Changing an antibody Fv against a bacterial HMA domain-containing protein

The target is a bacterial HMA domain-containing protein.

Target sequence: MALKLHVPTLNSPEAAEDIKETILTHEPDAKVEIDLEQKTVTVEAKASEETFKQAITATGHEISGY

Starting Fv, numbered sequentially along each chain: VH: QVQLVQSGAEVKKPGSSVKVSCKASGGIFNFLKASWVRQAPGQGLEWMGWIYYFDGLTNYAQKFQGRVIITADESSNTAYMELNSLKSEDTAVYYCAKRLLAFSAWLPLLSALGRSIWGQGTMVTVSS VL: DIVLTQTPLSLPVSLGDQASISCRSSQSVVDSDGINRLHWYLQKPGQSPKLLIYKASNRASGVPDRFSGSGSGTDFTLKISRVEAEDLGVYFCSQHLFGRPTTFGAGTKLELK

Every structure and outcome here is a computed prediction, and none has been measured in a binding experiment.

We begin with VH R99G, which is expected to reduce affinity sharply. In the starting design, this CDR-H3 arginine forms salt bridges with D18 and E21, acidic residues on a target helix. Glycine offers them neither charge nor reach, and the calculation can no longer place the antibody reliably. The starting design remains the current lead.

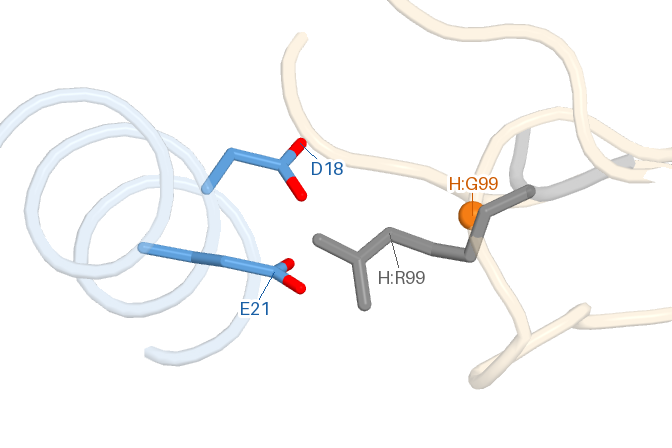
VH R99G beside target D18 and E21, with the old side chain gray, the new one orange and target residues blue. Dashes in these pictures mark polar contacts in a single prediction; the text counts only contacts that most of the models share.

Next comes VL D33M in CDR-L1, and the predicted effect is negative. The aspartate forms a salt bridge with target K20, although it also lies near the like-charged target E17. Methionine still rests against K20 but cannot pair with its charge. Apparently that pairing is worth more than relief from the nearby repulsion.

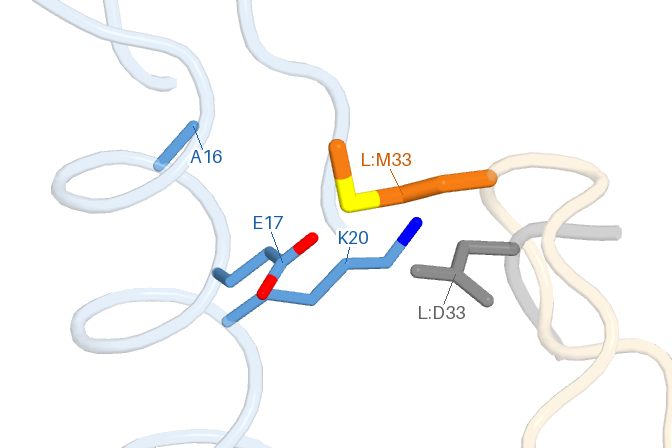
VL D33M with target A16, E17 and K20.

Next door, VL S32A leaves predicted affinity essentially unchanged. Serine only grazes target L24, and alanine does the same, so the hydroxyl seems to contribute little in this design. We keep the serine.

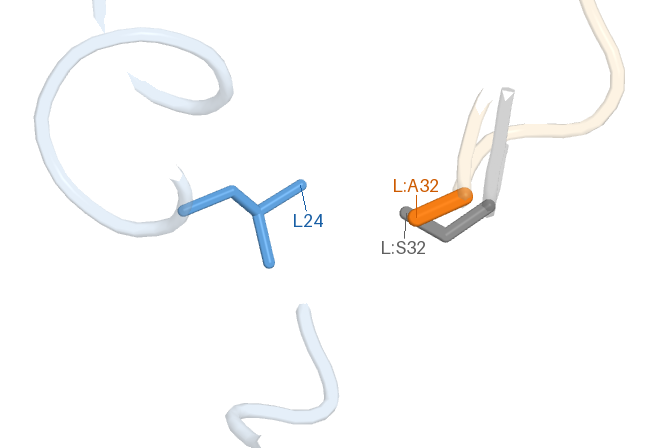
VL S32A beside target L24.

VH L32T, in CDR-H1, ranks worse. Leucine lies against target E21, whereas the shorter, more polar threonine just brushes D18 and E21. VH R99 gains a salt bridge to target E17, but that does not seem to make up for the lost packing.

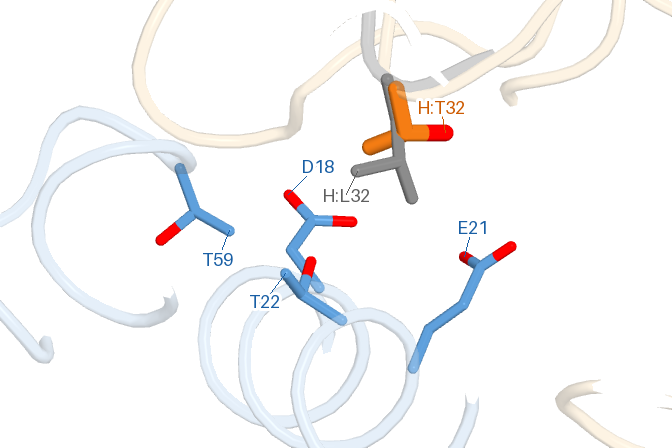
VH L32T with target D18, E21, T22 and T59.

VL F98K is strongly disfavored by the calculation. This CDR-L3 phenylalanine covers target E17, K20, E21 and L24, and lysine keeps only the E21 contact. VH R115 gains a salt bridge to target E17, while VL D33 loses its bridge to K20. Even charged side chains have hydrocarbon stems, and with L24 these probably make a surface that prefers a nonpolar partner.

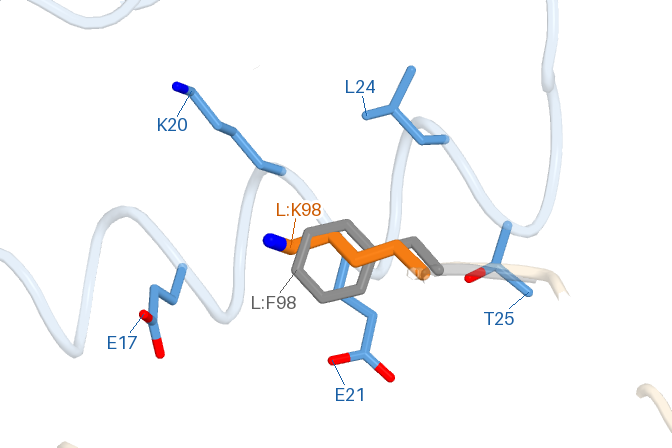
VL F98K with target E17, K20, E21, L24 and T25.

With VH R99D, predicted affinity is much lower. The arginine that paired with target D18 and E21 becomes an acid, and no dependable arrangement of the complex emerges. Together with the glycine result, this suggests that the site needs the positive charge.

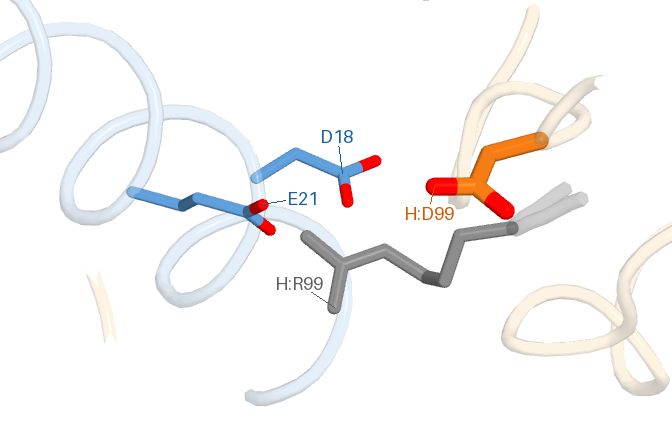
VH R99D beside target D18 and E21.

The seventh round combines VH Y52F, F103G and L109G, and is expected to enhance affinity. In CDR-H2, VH Y52 hydrogen-bonds to target E21 and T25. Phenylalanine gives up those bonds, but keeps the ring against both residues and adds H26. In CDR-H3, VH F103 leans on target G60, while glycine only skims A15, D18, T59 and H61. VH 109 has no lasting target contact either way. We cannot say which change supplies the gain, and all three pass into the current lead.

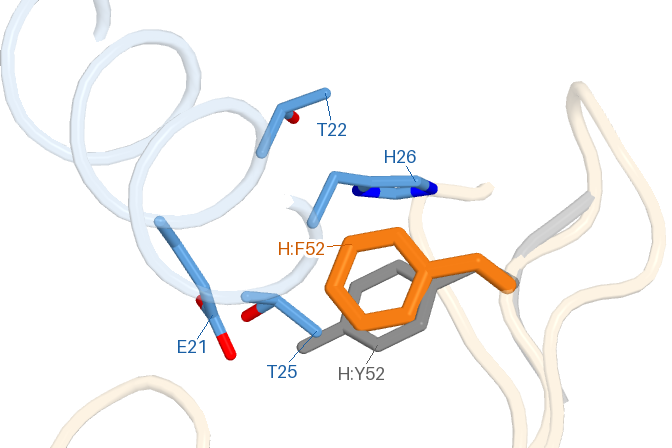
VH Y52F with target E21, T22, T25 and H26.

Now take VH F54L with VL S32F and F98R: the predicted effect is strongly negative. VH F54, in CDR-H2, spans target T22, H26, A55 and A58, but leucine retains only A58. At VL 32, phenylalanine loses the serine's faint touch on target L24. At VL 98, arginine makes only glancing contacts where the ring sat against target K20, E21 and L24. Lost nonpolar packing is a plausible cause, though the changes cannot be separated.

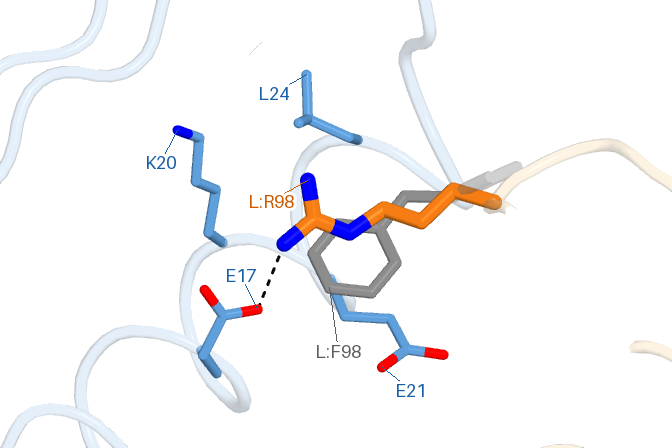
VL F98R with target E17, K20, E21 and L24.

VH R99E and R115N, together with VL D33Q, rank far worse. Glutamate at VH 99 replaces the salt bridges to target D18 and E21 with a like charge near E21. Asparagine at VH 115, also in CDR-H3, loses the bridge to D18. Glutamine at VL 33 touches target K20 and L24 but has no charge to pair with the lysine. The antibody shifts, and VH K33 loses its bridge to target E21 too. The result probably reflects this broad loss of charge complementarity.

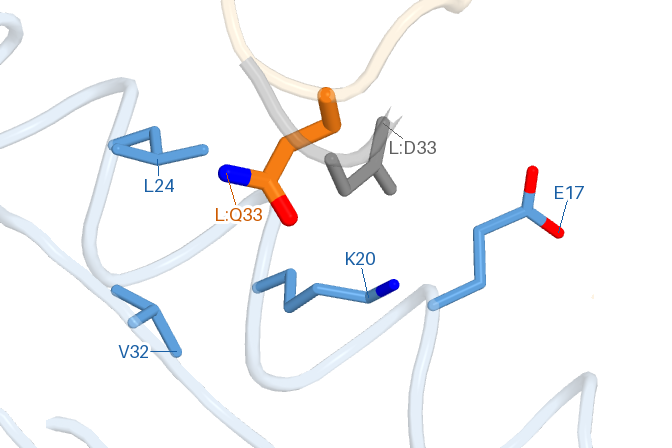
VL D33Q with target E17, K20, L24 and V32.

We return to VL F98K, this time in the current lead, and predicted affinity is again much lower. Here lysine preserves the ring's contacts with target K20, E21 and L24, although VH F52 loses touch with E21. Reaching the same neighbors is evidently not enough. A likely cost is bringing a charged group into a nonpolar contact beside the target's own lysine.

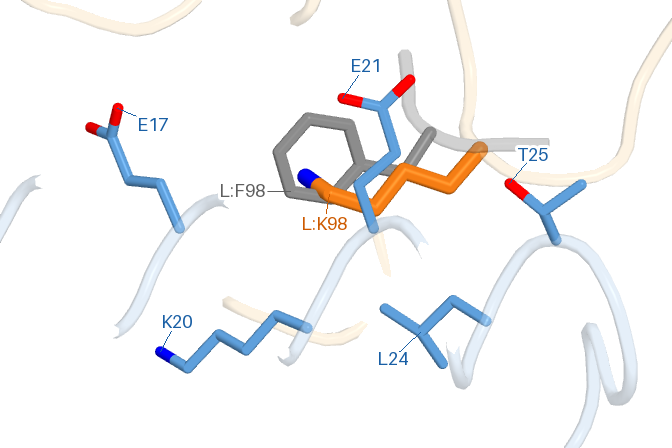
VL F98K in the current lead, with target E17, K20, E21, L24 and T25.

VH L101Y, in CDR-H3, is disfavored by the calculation. Leucine sits against target D18 and T59. Tyrosine keeps T59 and reaches A58, hydrogen-bonding to its backbone, but gives up D18. Meanwhile VH F54 trades target T22 for Q54. The new hydrogen bond apparently does not repay the loss of the leucine's fit.

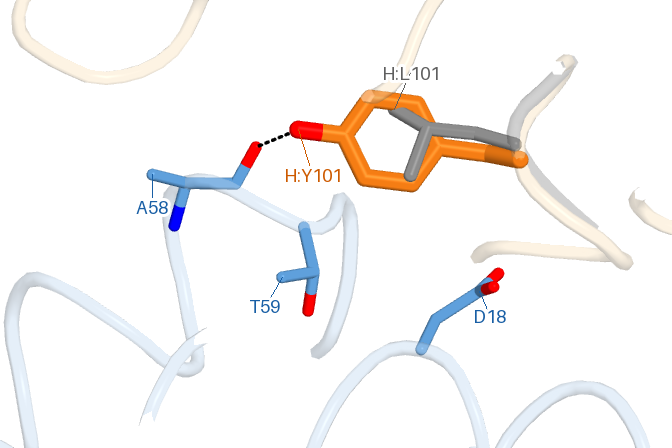
VH L101Y with target D18, A58 and T59.

For VH F52K, A102H and G103K together, the predicted effect is negative. Lysine at VH 52 only brushes target T25 and H26, where the ring lay against both and E21. Histidine at VH 102 keeps the alanine's contact with target E14 and its backbone hydrogen bond to D18, but loses A15. Lysine at VH 103 reaches target G60. VH F54 and D55 also leave target H26, so weaker CDR-H2 packing may contribute, though no change is tested alone.

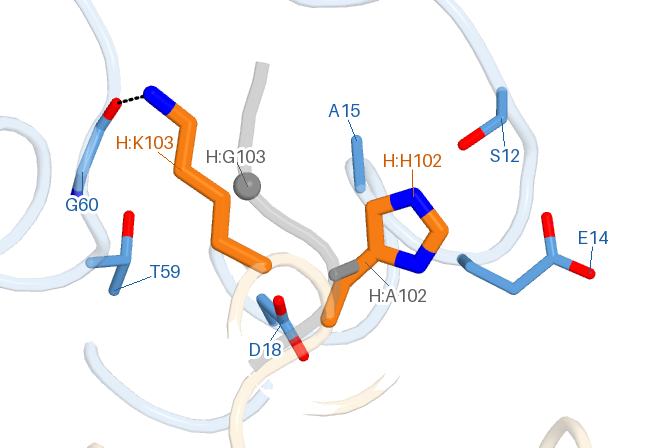
VH A102H and G103K with target S12, E14, A15, D18, T59 and G60.

VL F98L ranks better. Leucine keeps the phenylalanine's contacts with target E21 and L24 and releases K20. Elsewhere, VH R115 gains a salt bridge to target E17, VH F54 reaches Q54, and VL S32 hydrogen-bonds to the backbone of P28. In exchange, VH K33 and F52 lose target E21, and VH W50 loses T25. Unlike lysine or arginine, leucine keeps the position nonpolar, and its smaller size may let the surrounding loops settle differently. It joins the current lead.

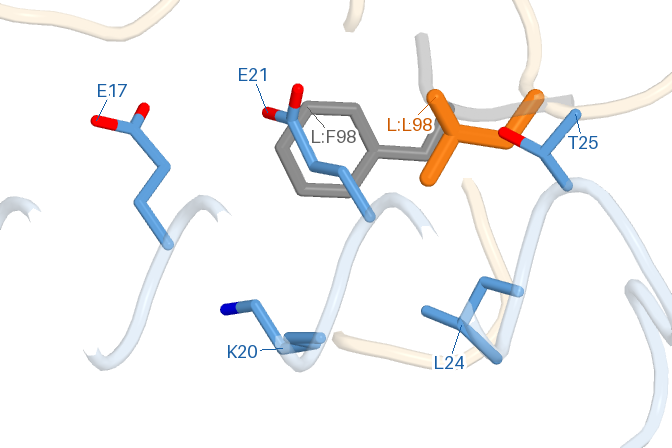
VL F98L with target E17, K20, E21, L24 and T25.

Combining VH K33T, L57F and A112G is expected to reduce affinity greatly. VH 33 now has no persistent target contact as either lysine or threonine. Phenylalanine at VH 57 adds a contact with target H26. In CDR-H3, VH A112 rests on target E17, while glycine merely grazes D18 and E21. VH L32, F52 and S104 also lose target E21, T22 and T9, respectively. These scattered losses may outweigh the added contacts, but we cannot single out one change.

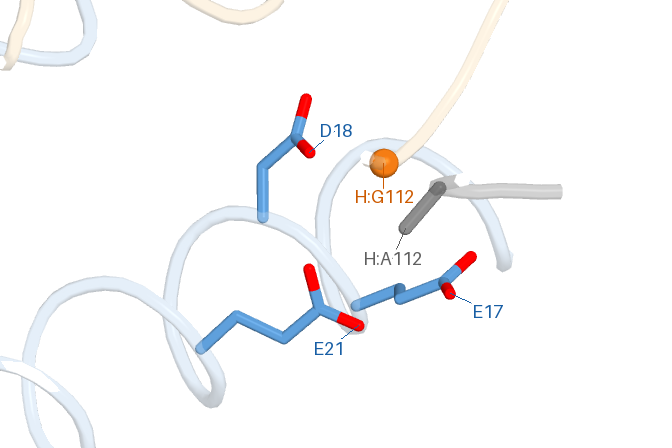
VH A112G with target E17, D18 and E21.

VH F54N, L101P and L110F together give much lower predicted affinity. The VH F54 ring now covers target T51, Q54, A55 and A58, and asparagine holds only A58, with a hydrogen bond to its backbone. Proline at VH 101 loses target T59 and scarcely reaches D18. Phenylalanine at VH 110 loses the leucine's light touch on target E14. The antibody shifts, plausibly because nonpolar contacts along this side are stripped away together.

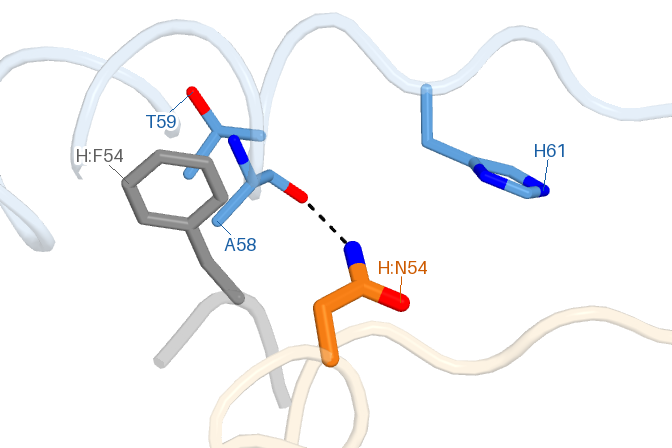
VH F54N with target A58, T59 and H61, with the old binder overlaid on the new pose.

VH L107V, in CDR-H3, ranks far worse. Neither leucine nor valine makes a lasting target contact, so direct contacts at this position do not explain the result. The antibody moves, regaining contacts with target E21 and T25 while VH F54, S104 and R115 lose Q54, T9 and E17, respectively. Perhaps valine, which branches close to the backbone, alters the shape of the loop.

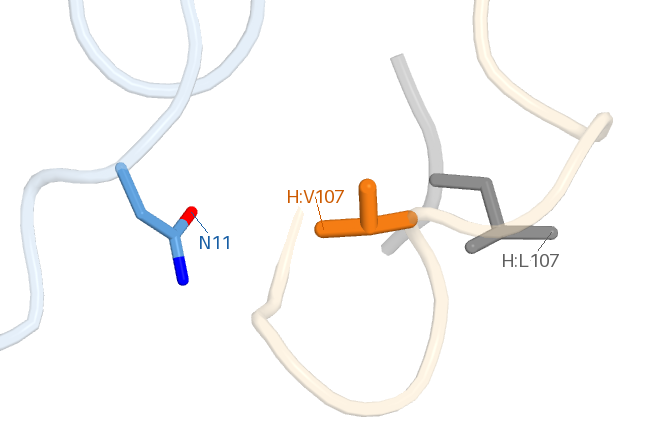
VH L107V with target N11.

VH L32P, F54H and G103D are heavily disfavored by the calculation. Proline at VH 32 leaves target E21 and only skims D18 and T59. Histidine at VH 54 touches target A58 and G60, giving up T51, Q54 and A55. Aspartate at VH 103 loses the glycine's light contacts with target D18, T59 and H61, and may be repelled by D18. The antibody adopts a different pose, so these contacts reflect a wholesale rearrangement that we cannot assign to one change.

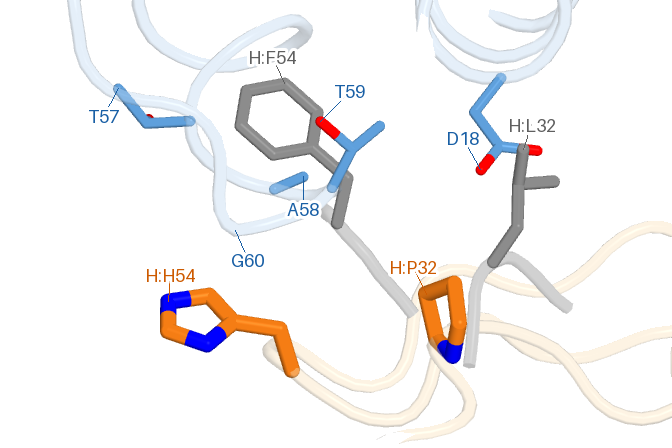
VH F54H and L32P with target D18, T57, A58, T59 and G60, with the old binder overlaid on the new pose.

The best design overall carries VH Y52F, F103G and L109G with VL F98L. It ranks far better than the start, and its predicted interface is of moderate confidence.

Final sequence: VH: QVQLVQSGAEVKKPGSSVKVSCKASGGIFNFLKASWVRQAPGQGLEWMGWIFYFDGLTNYAQKFQGRVIITADESSNTAYMELNSLKSEDTAVYYCAKRLLAGSAWLPGLSALGRSIWGQGTMVTVSS VL: DIVLTQTPLSLPVSLGDQASISCRSSQSVVDSDGINRLHWYLQKPGQSPKLLIYKASNRASGVPDRFSGSGSGTDFTLKISRVEAEDLGVYFCSQHLLGRPTTFGAGTKLELK

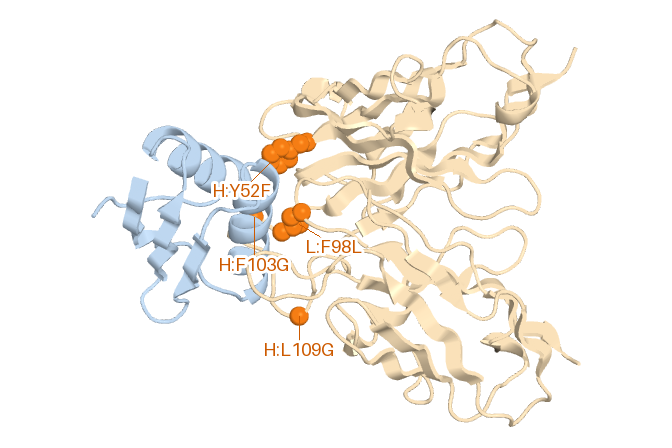
The whole final complex, with the target pale blue, the binder pale orange and side chains that differ from the start as orange spheres.

So what does this target want? The predictions favor positive charge facing its acidic helix, above all arginine at VH 99 for target D18 and E21. In the final model, VH R115 also pairs with target E17 and D18, VL K55 with E17, and VL R37 with E21, though those residues are never changed on their own. Opposite target K20, aspartate is preferred at VL 33.

Around these charges, the predictions favor nonpolar side chains that fit: leucine at VL 98 against target E21 and L24, at VH 32 against E21, and at VH 101 against D18 and T59. Phenylalanines at VH 52 and 54 cover the target's T22, T25 and H26 and its helix from T51 to A58, although the evidence for them, as for the glycines at VH 103 and 109, comes only from combined changes.

The calculation argues against glycine or an acid at VH 99, a positive charge at VL 98, and trading good packing for a lone hydrogen bond. It also favors keeping leucine at VH 107, a reminder that a loop residue can matter without steadily touching the target.